Design review of a minibinder against a bacterial nucleotidyltransferase domain

This site asked a binder to cover three phenylalanines while also accommodating the arginines, glutamate and exposed backbone around them. Nonpolar side chains suit aromatic rings, but burying a neighboring polar group without a partner has a cost. The target was a bacterial polymerase beta nucleotidyltransferase domain-containing protein, and the binder was a 92-residue helical miniprotein. Nothing was measured in a lab: the structures were predicted, and each effect was judged from the model's score for the interface.

Target sequence: MDIQTIKQKTTPLFQRYNVRKAALFGSVARGETQTGSDIDILVEMGKGRAFDFFSLQEELAERFGRRVDLVEYVALRPELKDSILADAVTVYESKP

Starting binder: SIYAGYMKELRKLMIILRDKLRYEVEVKGREDQADNLEDLEKMIVLAEKVETLIQAFQLMRRIKMALEQVEVDKKLVNEAIKVIEKIEKLLQ

In silico complex, binder last:
């Protein structure tokens, strides 16, 4: 699955959930795709309900038919942050 | 473990708050709290399923957000937030 297809599938959900920005990381960002591999997505959530993070993760998984590991930027451990961000590919950014 | 003990305490406090909030919504008609009740119920279920440190940290942040919106028993809300803060320190 290529980046453009991922952008097309995810943008309506990111808009609905008021996401500020999102990026692919992990194997899908590196182009290392296996059947059934999880899709790793970094997200900065905007204004919304407390449960919205988990609802977004479930809807993304439904849209892809695969597990989605959604991670907030603020939840990245400092020791992993540089390596994860080095591979990250931005797929969504809301306008100010 | 200390983490498991705090998680058990948090779930207990959340269940008490859920029951009190449900009474406010369903009996006293606090419809403005219905979304908060729904979110709290779902968070209680998720708290049983957490597997990784990152998942736990993200869940704690979201539970704290949910509890800050709950308009019942503020002393118990504050107690639950204090437990969350202890859990967050263990996860850092």
């Amino acid at each position: 699955m290529d980046i453009q297809t991922i952008k097309q599938k995810t943008t309506p959900l990111f808009q609905r959930y008021n996401v500020r920005k999102a990026a692919l990381f992990g194997s899908v960002a590196r182009g290392e795709t296996q059947t059934g591999s999880d899709i790793d997505i970094l997200v900065e959530m905007g204004k919304g309900r407390a449960f919205d993070f988990f609802s977004l993760q479930e809807e993304l998984a439904e849209r892809f038919g695969r597990r989605v590991d959604l991670v907030e930027y603020v939840a990245l451990r400092p020791e992993l942050k540089d390596s994860i961000l080095a591979d990250a590919v931005t797929v969504y950014e809301s306008k100010p | 473990s200390i983490y498991a003990g705090y998680m058990k305490e948090l779930r207990k406090l959340m269940i008490i708050l859920r029951d009190k909030l449900r009474y406010e919504v369903e009996v006293k008609g606090r419809e403005d709290q219905a979304d908060n009740l729904e979110d709290l119920e779902k968070m209680i279920v998720l708290a049983e399923k957490v597997e990784t440190l990152i998942q736990a940290f993200q869940l704690m942040r979201r539970i704290k957000m949910a509890l800050e919106q709950v308009e019942v028993d503020k002393k118990l809300v504050n107690e639950a937030i204090k437990v969350i803060e202890k859990i967050e320190k263990l996860l850092q």

At the start, the binder's second helix faced target Arg49, Ala50, Phe51 and Phe54, while its third helix reached Phe53, Phe54, Glu72 and Ala75. Each variant was made from, and compared with, the best design so far. All changes refer to binder residues.

1. Y6N/A66L altered Tyr6 in the first helix, which had no lasting target contact, and Ala66 in the third, which grazed target Ala50. The calculation favored the pair, and it became the best design so far. Leu66 packed against Ala50, and binder Asp39 gained a hydrogen bond to the target Phe51 backbone, though two other backbone bonds disappeared. Fuller coverage of Ala50 may have helped, but neither change was tested alone.

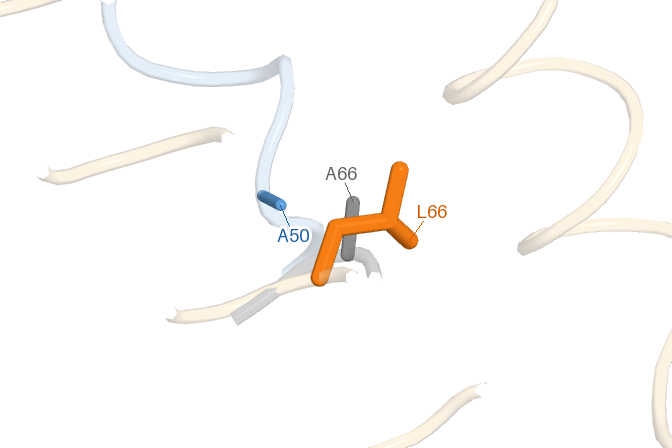
A66L beside target Ala50, with the old side chain gray, the new one orange and target residues blue. Dashes in these pictures mark polar contacts in a single prediction; only those that persist from model to model count as bonds in the text.

2. R61I replaced a third-helix arginine that formed a salt bridge with target Glu72 and lay against Val74. The score was essentially unmoved, and the change was not kept. Ile61 packed on target Val74 and Ala75, and two backbone hydrogen bonds appeared elsewhere, possibly offsetting the lost charge pair.

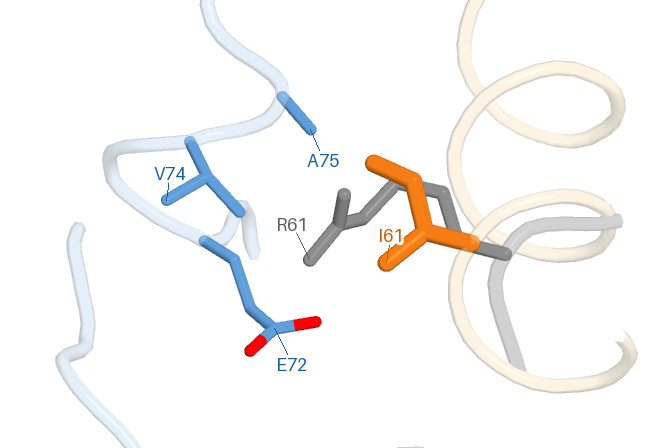
R61I with target Glu72, Val74 and Ala75.

3. Q58L changed a third-helix glutamine that rested on target Phe53 and hydrogen-bonded to Glu72. This variant was inferior by the score and was dropped. Leu58 retained only the Phe53 contact. A bulky side chain unable to hydrogen-bond was probably a poor neighbor for the polar edge of the target's strands.

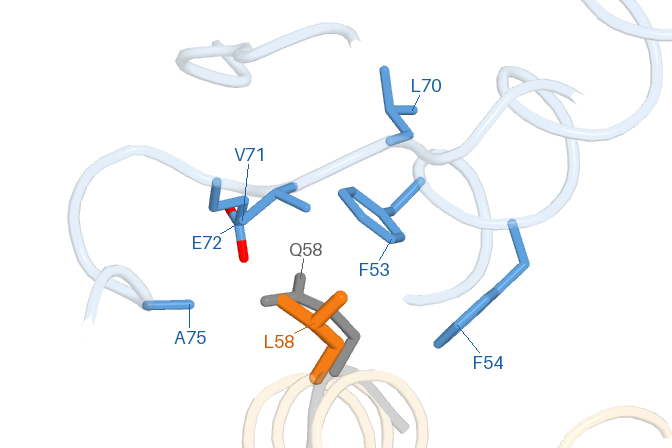
Q58L with target Phe53, Phe54, Leu70 and Glu72.

4. R62A/L66N removed Arg62, which packed on target Met45, Phe53 and Phe54 and paired with Glu72, along with Leu66, which covered Ala50. The calculation showed no real preference, so the best design so far stood. Ala62 only brushed target Ala50 and Phe54, while Asn66 still met Ala50. Arginine's many contacts apparently brought little net benefit, unless the two changes offset each other.

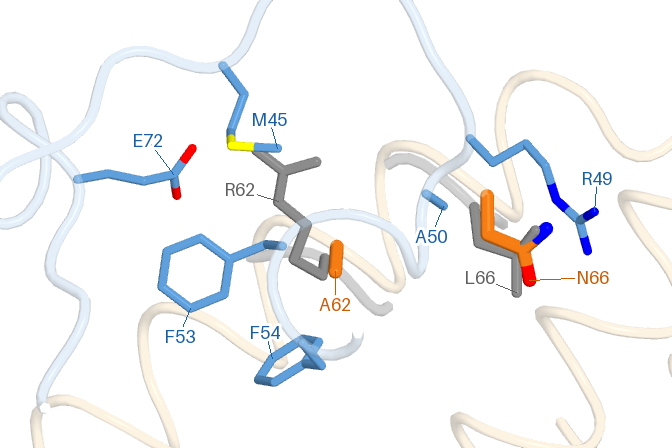
R62A/L66N with target Met45, Ala50, Phe53, Phe54 and Glu72.

5. F57L shrank a third-helix residue that lay against target Ala75. The variant scored about level and was set aside. Leu57 held no persistent contact, suggesting that the ring contributed little in this design.

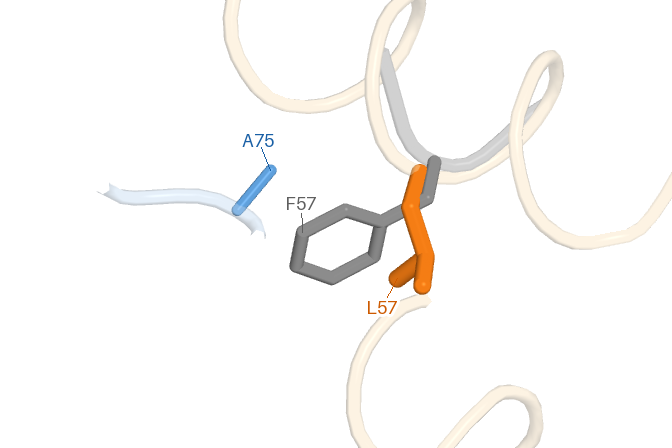
F57L near target Ala75.

6. R62H returned to the arginine spanning target Met45, Phe53, Phe54 and Glu72. Histidine proved superior by the score and was carried forward. It kept both phenylalanine contacts and hydrogen-bonded to Glu72 and the Ala50 backbone, while binder Gln58 regained its bond to the Glu72 backbone. A compact ring with two nitrogens plausibly suited a spot that offered aromatic surface between two polar partners.

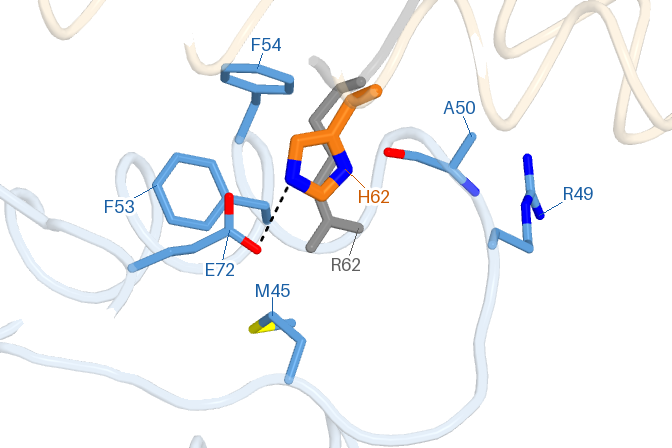
R62H with target Ala50, Phe53, Phe54 and Glu72.

7. L59V shortened a third-helix leucine that touched target Phe54. The calculation was indifferent, and leucine stayed. Valine still reached Phe54, so either size seemed adequate for this nonpolar contact.

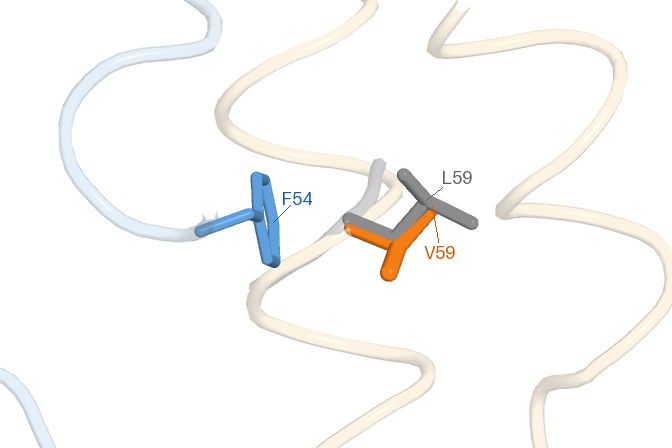
L59V beside target Phe54.

8. D39V/F57L combined loss of the ring on target Ala75 with replacement of second-helix Asp39, which formed a salt bridge with target Arg49 and both touched Phe51 and bonded to its backbone. The calculation strongly disfavored this variant, and it was discarded. Val39 kept only the Phe51 packing, Leu57 hardly reached Ala75, and binder Glu38 also lost its bridge to Arg49. Because F57L alone had been neutral in an earlier design, loss of the aspartate's polar contacts was the likelier cause.

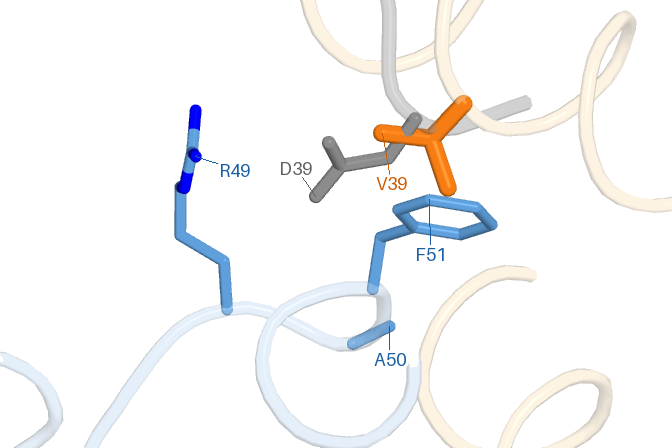
D39V with target Arg49, Ala50 and Phe51.

9. H62L replaced the histidine that packed on target Phe53 and Phe54 and bonded to Ala50 and Glu72. The result was far inferior by the score, so histidine remained. Leu62 met both rings but made neither hydrogen bond, and binder Leu66 slipped off Ala50. Since alanine had been tolerated in place of arginine, the penalty may have reflected both the loss of histidine's advantage and nonpolar bulk beside unsatisfied polar groups.

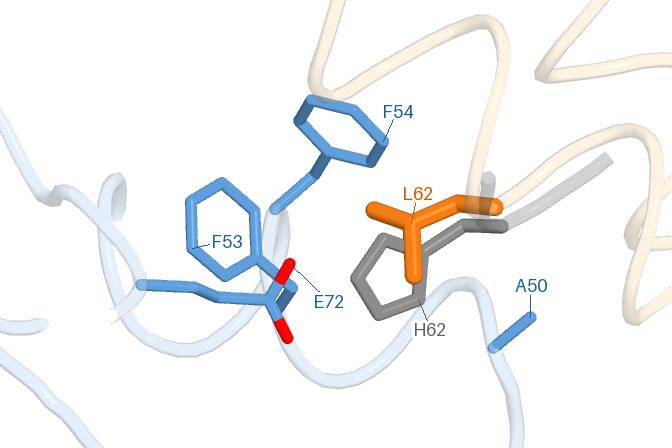
H62L with target Ala50, Phe53, Phe54 and Glu72.

10. Q58A/Q92K changed Gln58, now touching target Phe53 and Ala75 and bonded to the Leu70 and Glu72 backbone, and terminal Gln92, which skimmed target Arg77. The score stayed about the same, and neither change was adopted. Ala58 packed on target Phe53 and Phe54, Lys92 had no stable partner, and binder Asp39 and Gln55 gained hydrogen bonds. Glutamine's backbone bonds thus appeared dispensable, and the earlier trouble with leucine may have come from its bulk.

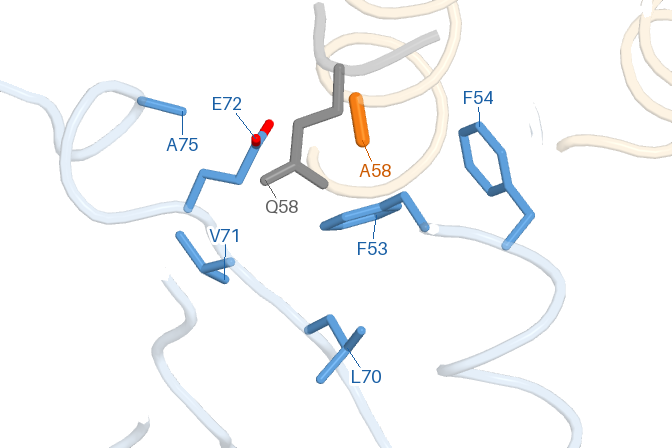
Q58A with target Phe53, Phe54, Leu70, Glu72 and Ala75.

11. Q92D put an acid at the binder's C-terminus, where glutamine had made glancing contact with target Arg77. It was neither favored nor disfavored and was not retained. Asp92 formed no lasting salt bridge, consistent with a position outside the working interface.

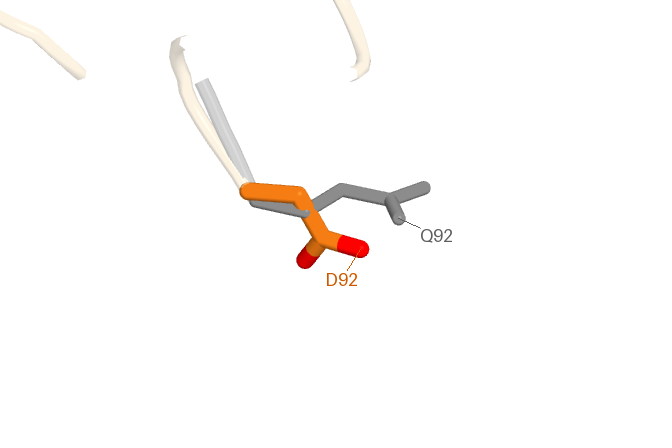
Q92D, with no target residue near enough to be drawn.

12. L46M/I54A/H62M altered second-helix Leu46 on target Phe51 and Phe54, third-helix Ile54 on target Val71, and His62 with its ring contacts and two hydrogen bonds. By the score this combination was much inferior, and it was abandoned. Met46 preserved its contacts, Ala54 lost touch with the target, and Met62 kept only the phenylalanines. Binder Gln58 also lost both backbone bonds. The resemblance to H62L pointed toward position 62, although the other changes could have contributed.

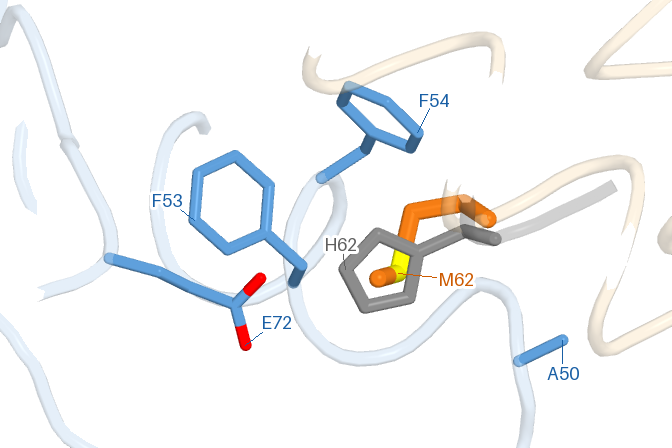
H62M with target Ala50, Phe53, Phe54 and Glu72.

13. R61E reversed the charge of the arginine that paired with target Glu72 and touched Val74. The calculation rated it about equal, leaving the best design so far unchanged. Glu61 had no consistent target contact. Together with R61I, this suggested that the salt bridge was peripheral.

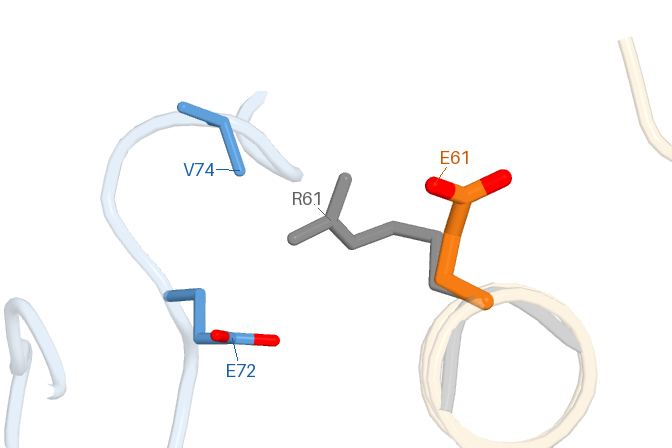
R61E near target Glu72 and Val74.

14. M43F/L53D/A80I changed second-helix Met43, which packed on target Ala50 and Phe51, plus Leu53 and Ala80 in the third and fourth helices, neither in regular contact with the target. The calculation favored the set, and all three were kept. Phe43 extended the packing to target Phe54, and binder Glu51 gained a salt bridge with target Arg67. Asp53 and Ile80 stayed out of contact. A ring joining the aromatic cluster was a plausible explanation, but indirect effects of the other two changes could not be excluded.

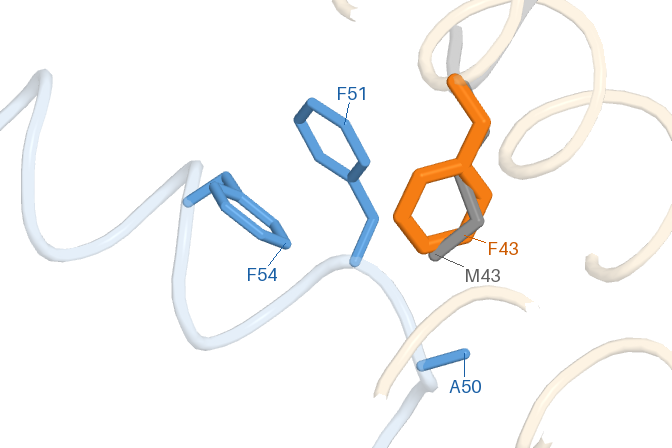
M43F with target Ala50, Phe51 and Phe54.

15. F57L/L66I replaced Phe57 on target Ala75 and Leu66, which by now only grazed target Ala50. This pair was disfavored and left behind. Ile66 packed on Ala50, but Leu57 lost its contact and binder His62 no longer packed against target Glu72. Isoleucine's branching near the backbone may have disturbed the helix, though the contacts did not clearly explain the decline.

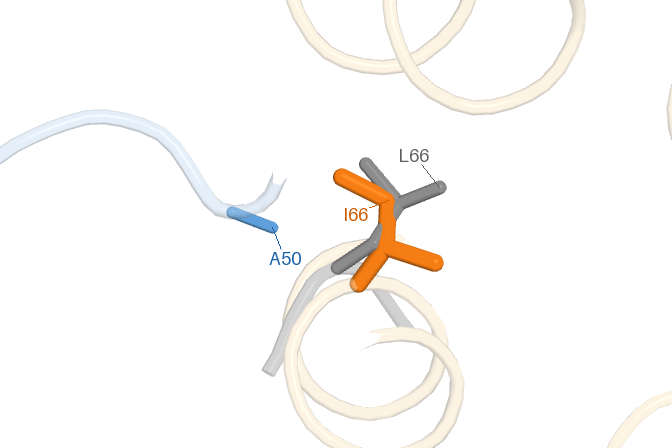
L66I beside target Ala50.

16. I54Y/Q58L/R61H changed three third-helix residues: Ile54, now without a regular contact, Gln58, bonded to the backbone of target Leu70 and Glu72, and Arg61, paired with Glu72. The variant came out inferior by the score and was not kept. Tyr54 bonded to the Leu70 backbone and packed on Val71, Leu58 met only target Phe53 and Phe54, and His61 scarcely reached Glu72 and Val74. Binder His62 lost its bond to target Ala50, and binder Glu51 its bridge to Arg67. Q58L, already disfavored alone, was the leading suspect.

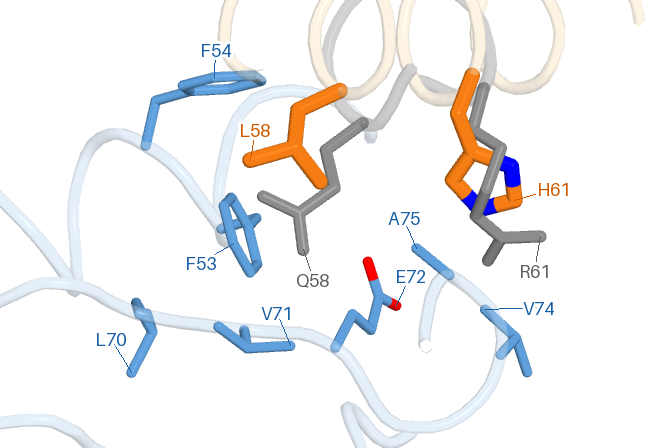
Q58L/R61H with target Phe53, Phe54, Leu70, Glu72 and Val74.

The best design overall was variant 14, carrying Y6N/M43F/L53D/R62H/A66L/A80I. It was far superior to the start by the score, and its interface was predicted with confidence.

Final binder: SIYAGNMKELRKLMIILRDKLRYEVEVKGREDQADNLEDLEKFIVLAEKVETDIQAFQLMRHIKMLLEQVEVDKKLVNEIIKVIEKIEKLLQ

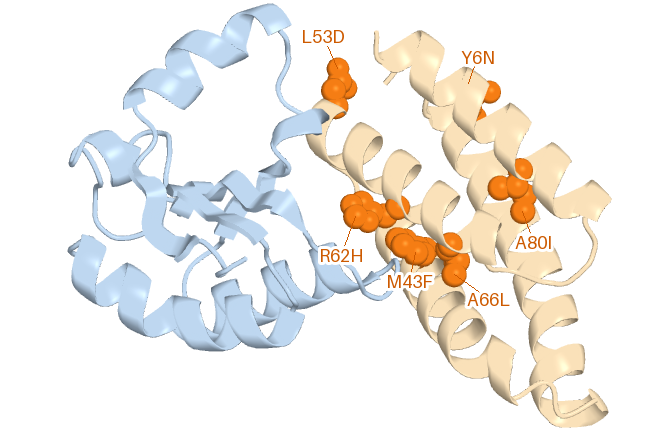
The final complex, with the target pale blue, the binder pale orange and side chains that differ from the start shown as orange spheres.

The predictions favored nonpolar cover for the target's phenylalanines, with polar partners at specific points around them. The clearest preference was for histidine at binder position 62, packing on target Phe53 and Phe54 while bonding to Ala50 and Glu72. Next came aspartate at 39, which joined binder Asp35 and Glu38 around target Arg49. Binder Phe43, Leu46 and Leu59 covered the aromatic patch, although Phe43 was only tested in combination and valine also served at 59. Position 58 accepted glutamine or alanine, while 61 and 92 tolerated varied chemistry. The calculations argued against leucine at 58 or 62 and, less directly, against methionine at 62 and valine at 39, all of which put sizeable nonpolar groups where the target offered hydrogen bonds.